A tryptophan on one helix of the target, a restriction endonuclease from Actinomycetes, sat in the middle of this nanobody's binding site, with a leucine and a methionine beside it and charged residues around the rim. All structures and binding outcomes here were predicted by computation, and none came from an assay.

Target sequence: MAQVDPSVRPASLRDVECLWLTAMTESADCVYFSLAGYAEEARARADQLRVPLFVLDLTGTPQPVNAMADALDAGDA

Starting nanobody (VHH): QVQLVESGGGSVQAGGSLRLSCAASGRTDSIIVMAWFRQAPGKERENVAVILWSDGFAYYAESVKGRFTISRDNAKNTVYLQMNSLKPEDTAVYYCAALDPNYGDSYNPRDLFYWGQGTQVTVSS

Predicted complex (target, then binder):
């Protein structure tokens, strides 16, 4: 489950938890993409839940923000 | 390795209540999520409720919101499901599950769960 968050404010703890819950209930992969980045507590929860976090740069290119995203980016399928 | 033992299942008439318990044992120090799932005959296993271990925040499937409550007892590594206003469609085997982020290498959260053996809940009209 991929979430592209176009919000001008950082993704919240709840936003990460809701994406994770949706992925779990639908039995799908869980990846978050944000324009404005992530609140500190949202990033911490994503690390606990092993959710890759990306931020879209000015060209729209996803940049990894946490270790799970680094591993996904480096491990290209 | 984590073991999960469910209890509290049984038969009840529609409108009644049951409380399920799930005790976790083994290597429980890395568990970050506990959850209840259920599987009715001929259907896929579905999530019912989730509790985040760190702060006790809970999520519920739409079909059970307002009727079911998940809660935890950190001292006992135990999660509960209080089921009120039960309906015949709640009849299923209920499974306790625990998420360990060190278990497996998957981006699909469901692949990171340990599962209990299940407890039967039967709601008659």
């Amino acid at each position: 489950m991929a979430q592209v968050d176009p919000s001008v404010r950082p993704a919240s703890l709840r936003d990460v938890e809701c994406l994770w819950l949706t992925a779990m209930t639908e039995s799908a992969d869980c990846v978050y993409f944000s324009l404005a980045g992530y609140a500190e507590e949202a990033r911490a929860r994503a690390d606990q839940l092993r959710v890759p976090l990306f931020v879209l740069d000015l060209t729209g290119t996803p940049q990894p923000v946490n270790a799970m995203a680094d591993a996904l980016d480096a491990g290209d399928a | 390795q984590v073991q999960l033992v469910e209890s509290g299942g049984g038969s009840v008439q529609a409108g009644g209540s049951l409380r399920l318990s799930c005790a976790a044992s083994g290597r429980t120090d890395s568990i970050i999520v506990m959850a209840w799932f259920r599987q009715a005959p001929g259907k896929e296993r579905e999530n019912v409720a989730v509790i985040l271990w760190s702060d006790g925040f809970a999520y519920y499937a739409e079909s059970v919101k307002g009727r079911f409550t998940i809660s935890r007892d950190n001292a006992k590594n135990t999660v509960y499901l209080q089921m009120n206003s039960l309906k015949p469609e709640d009849t299923a085997v209920y499974y306790c599950a625990a998420l360990d982020p060190n278990y497996g290498d998957s981006y699909n959260p469901r692949d990171l769960f340990y599962w209990g053996q299940g407890t039967q809940v039967t709601v008659s009209s």

Numbering runs sequentially along each chain, without an antibody numbering scheme.

## Candidate 1: L52K

Leu52 in the binder's CDR2 rested against the target's Glu17. The predicted interaction suffered with L52K. No reliable pose emerged, so the contacts can't explain why, but a positive charge near Glu17 apparently did not make up for losing leucine.

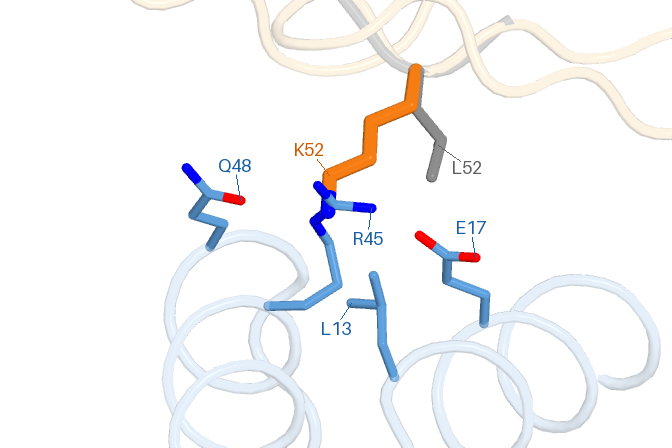
L52K laid onto the earlier pose, with the old side chain gray, the new one orange, and target residues Leu13, Glu17, Arg45 and Gln48 blue. Throughout, dashed lines are the polar contacts of just the one model drawn; the description keeps to bonds found in a majority of the models.

## Candidate 2: L99P

Leu99 in CDR3 touched that central tryptophan, the target's Trp20. With L99P engineered in, the binder was predicted to be a looser partner. Its placement was uncertain, though proline plausibly cost a hydrophobic contact and strained the base of the loop.

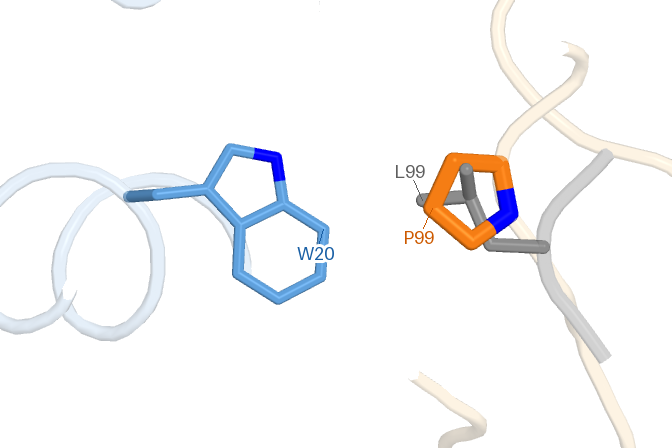
L99P beside target Trp20.

## Candidate 3: F57K

Phe57 in CDR2 lay against the target's Arg14. My read on F57K was probably no real difference in predicted affinity. The lysine put like charge near Arg14 and the pose shifted: binder Ser54 lost its hydrogen bond to target Arg45, while the backbone of binder Ser106 gained one to target Arg50. Such trades may have cancelled out.

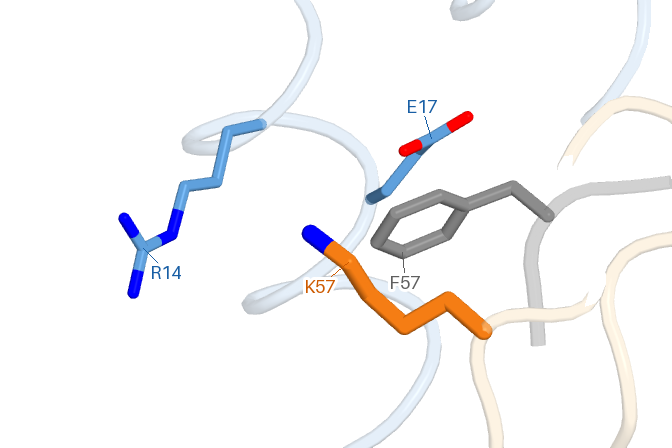
F57K with target Arg14 and Glu17.

## Candidate 4: F57A

This mutation removed the same ring from beside target Arg14. Relative to the incumbent, F57A seemed to leave modelled complex formation about unaffected. There was no dependable pose to inspect, but both substitutions suggested that the ring contributed little. The starting design remained the incumbent.

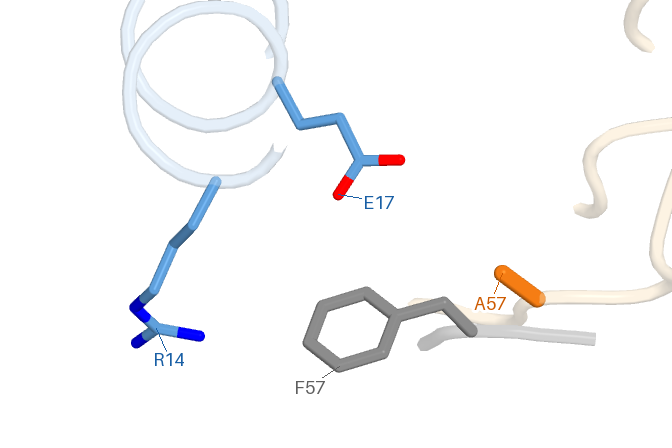
F57A with target Arg14 and Glu17.

## Candidate 5: N108Q

Asn108 in CDR3 engaged a target loop, hydrogen bonding to Ser27, touching Ala28 and bonding through its backbone to Asp29. The N108Q variant's predicted affinity increased, making it the incumbent.

Gln108 only grazed target Asp29 and Arg50, and the binder resettled. Its Leu52 gained contact with target Leu21, and its Tyr59 with Thr22 and Thr25, while its Asp55 moved away from the like charge of Glu17. Binder Phe37 and Ser54 lost their contacts with Met24 and Arg45, respectively. I suspect the benefit came from the new pose more than from glutamine's own contacts.

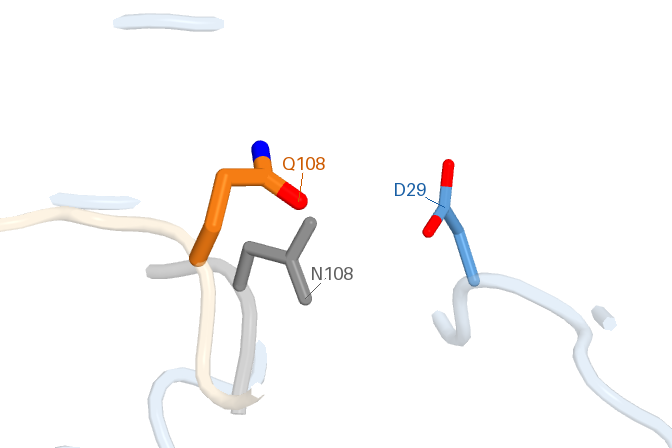
N108Q near target Asp29, with the old binder laid onto the new pose.

## Candidate 6: L52V

Binder Leu52 now touched both Glu17 and Leu21 on the target. With the incumbent as the baseline, L52V lowered computed affinity. Valine kept Glu17 but lost Leu21, probably because it was too short. Taken with L52K, this suggested a need for both reach and nonpolar character.

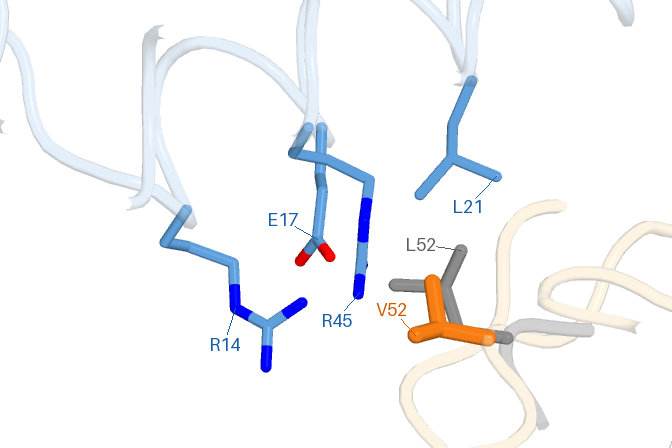
L52V with target Arg14, Glu17, Leu21 and Arg45.

## Candidate 7: V50W

Val50 in CDR2 nestled against the target's Trp20, Leu21 and Met24. The modelled interaction suffered badly with V50W, and no convincing pose was found. An indole was likely far too large for a space that valine already filled.

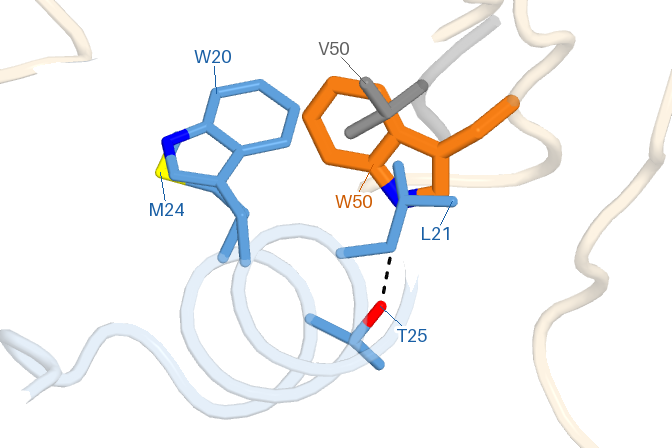
V50W with target Trp20, Leu21, Met24 and Thr25.

## Candidate 8: P109F

Pro109 in CDR3 had originally touched target Trp20 and Met24, among others, but in the incumbent it lay against Arg50 alone. P109F was predicted to give the target a tighter partner, and it was carried forward with N108Q.

Phenylalanine kept Arg50 and reached Trp20 and Met24. Binder Phe37 also regained Met24 and binder Arg110 hydrogen bonded to the backbone of target Ala28, although binder Tyr59 lost Thr22. The ring probably filled hydrophobic space left open by the earlier shift.

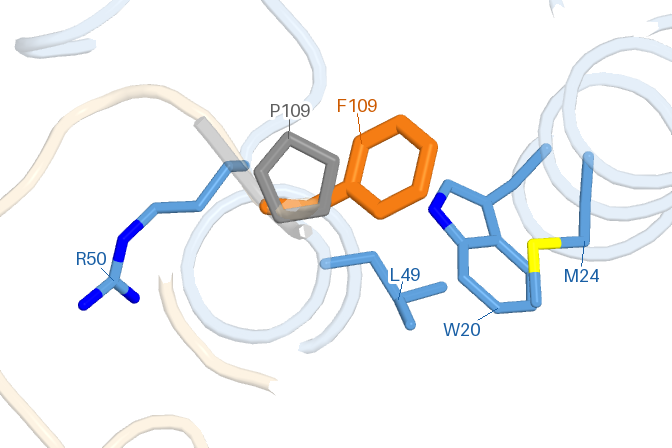
P109F with target Trp20, Met24, Leu49 and Arg50.

## Candidate 9: P101D

Pro101 in CDR3 leaned on target Gln48 and made a backbone hydrogen bond to Arg50. I read P101D as a large loss in predicted affinity. The variant could not be placed reliably. Despite the nearby arginine, proline's rigidity and packing may have been worth more than a possible salt bridge.

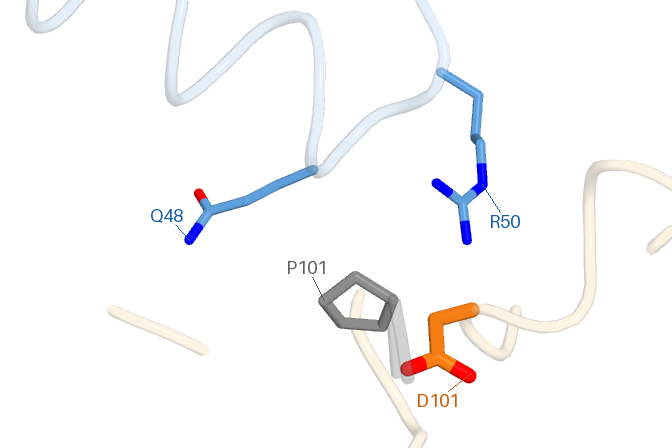
P101D with target Gln48 and Arg50.

## Candidate 10: F113Y

Phe113 in CDR3 contacted the target's Met24. Compared with the incumbent, F113Y seemed to strongly disfavor predicted complex formation. Without a trustworthy pose, I can only guess that the added hydroxyl landed somewhere cramped and nonpolar, with no hydrogen bond partner.

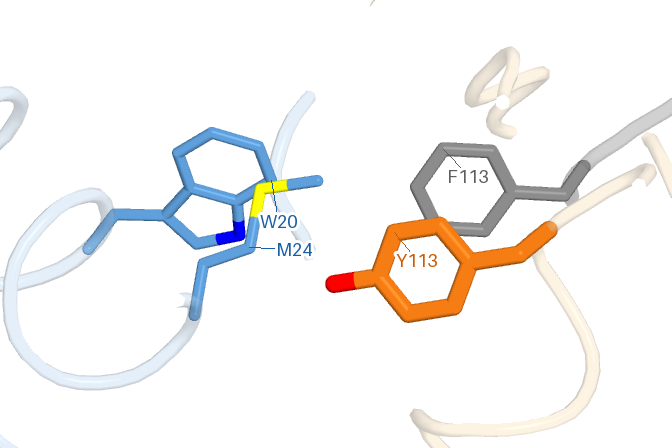
F113Y with target Trp20 and Met24.

## Candidate 11: F109I

Binder Phe109 spanned target Trp20, Met24 and Arg50. The F109I variant's computed affinity decreased. Isoleucine touched Leu49 and Arg50 but missed Trp20 and Met24, and binder Val50 lost Met24 too. Like proline in this pose, it apparently lacked the ring's reach.

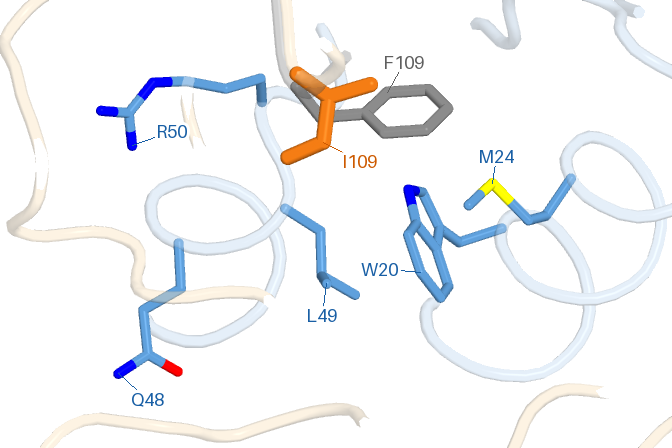
F109I with target Trp20, Met24, Gln48, Leu49 and Arg50.

## Candidate 12: I32P

Ile32 in CDR1 sat against the target's Gln48 and Leu49. Against the incumbent baseline, I32P sharply lowered expected affinity. The binding geometry was unresolved, but proline may have both removed packing and distorted the backbone next to binder Val33.

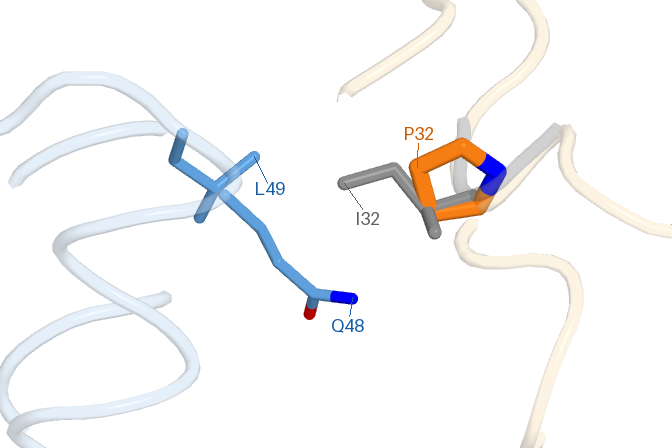
I32P laid onto the earlier pose, with target Gln48 and Leu49.

## Candidate 13: Y59L

Tyr59 in CDR2 lay across target Leu21 and Thr25. The predicted interaction benefited from Y59L, which joined N108Q/P109F in the incumbent. Leucine touched Leu21 and Thr22, and binder Phe57 picked up target Cys18. Tyrosine's original hydrogen bond to Glu17 was already gone, so a compact aliphatic side chain may simply have fitted this helix face better.

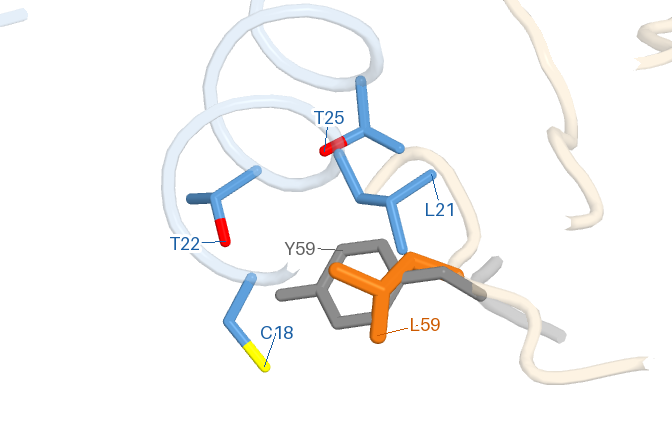
Y59L with target Cys18, Leu21, Thr22 and Thr25.

## Candidate 14: V33M

Val33 in CDR1 pressed on the target's Trp20. With V33M built in, the nanobody was modelled as a much looser partner. Methionine still touched Trp20, but binder Leu59 lost target Thr22 and binder Tyr107 lost target Ala67. The longer side chain may have propped the surfaces apart.

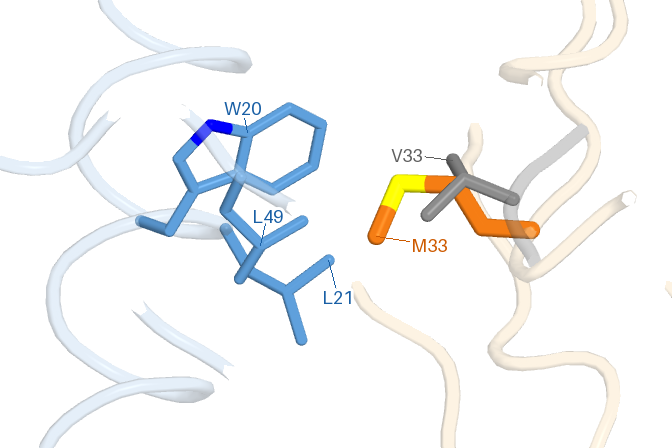
V33M with target Trp20, Leu21 and Leu49.

## Candidate 15: Y107V

Tyr107 in CDR3 covered Ala67, Met68 and Ala71 on another target helix. My read on Y107V was a loss in predicted affinity. Valine retained only Met68, which suggested that it took a broad side chain to cover the flanking alanines.

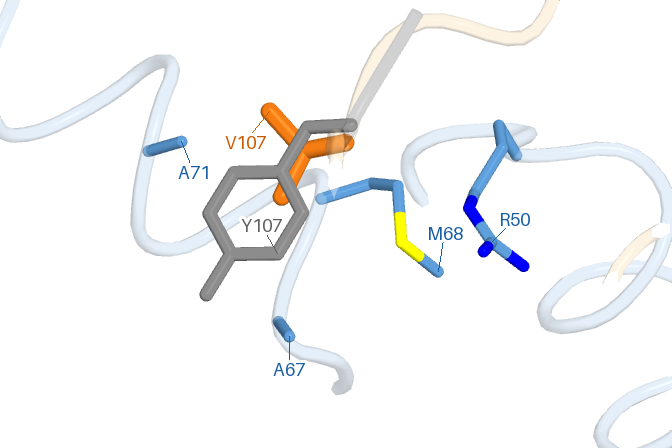
Y107V with target Arg50, Ala67, Met68 and Ala71.

## Candidate 16: V33L

This mutation added one carbon to binder Val33, against target Trp20. The V33L variant's predicted affinity decreased steeply. Leucine still touched Trp20, so the contacts alone don't explain the drop. Together with V33M, it pointed to a tight limit on size or a preference for valine's beta branching.

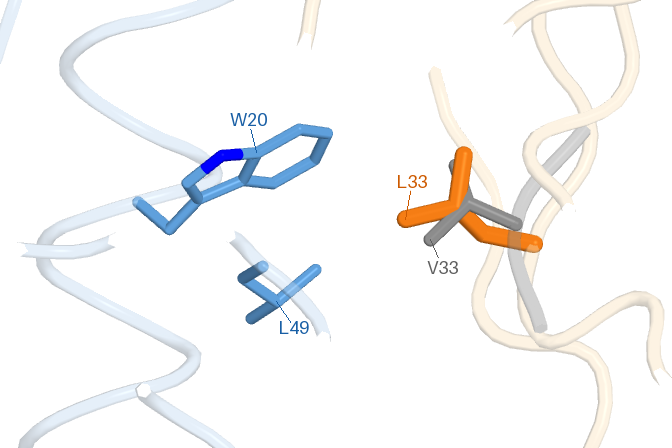
V33L with target Trp20 and Leu49.

## What the target wanted

The best design was N108Q/P109F/Y59L. It was predicted to bind far better than the start, with moderate confidence in the modelled interface.

Final sequence: QVQLVESGGGSVQAGGSLRLSCAASGRTDSIIVMAWFRQAPGKERENVAVILWSDGFALYAESVKGRFTISRDNAKNTVYLQMNSLKPEDTAVYYCAALDPNYGDSYQFRDLFYWGQGTQVTVSS

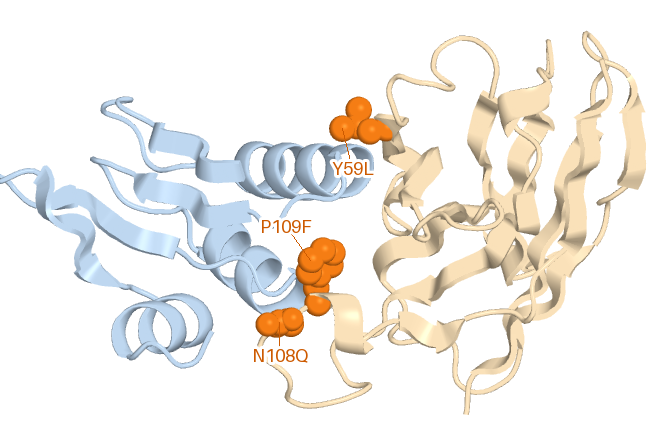
The final complex, with the target pale blue, the binder pale orange and the side chains that differ from the start shown as orange spheres.

The predictions favored a closely fitted nonpolar surface over the target's Trp20, Leu21 and Met24. On the binder, that meant small valines at 33 and 50, leucines at 52, 59 and 99, and phenylalanines at 109 and 113. Around that core, they favored binder Ile32 and Pro101 against the target's Gln48 to Arg50 stretch, and the broad ring of Tyr107 over target Met68 and the nearby alanines. Glutamine was preferred to asparagine at binder position 108, apparently for the pose it allowed, while position 57 was tolerant when tested in the starting design.

The predictions argued against extra bulk at 33 or 50, a hydroxyl at 113, proline at 32 or 99, and smaller side chains at 52, 107 or 109. They also disfavored trading a packing residue for a charge at 52 or 101, even with an opposite charge close by on the target.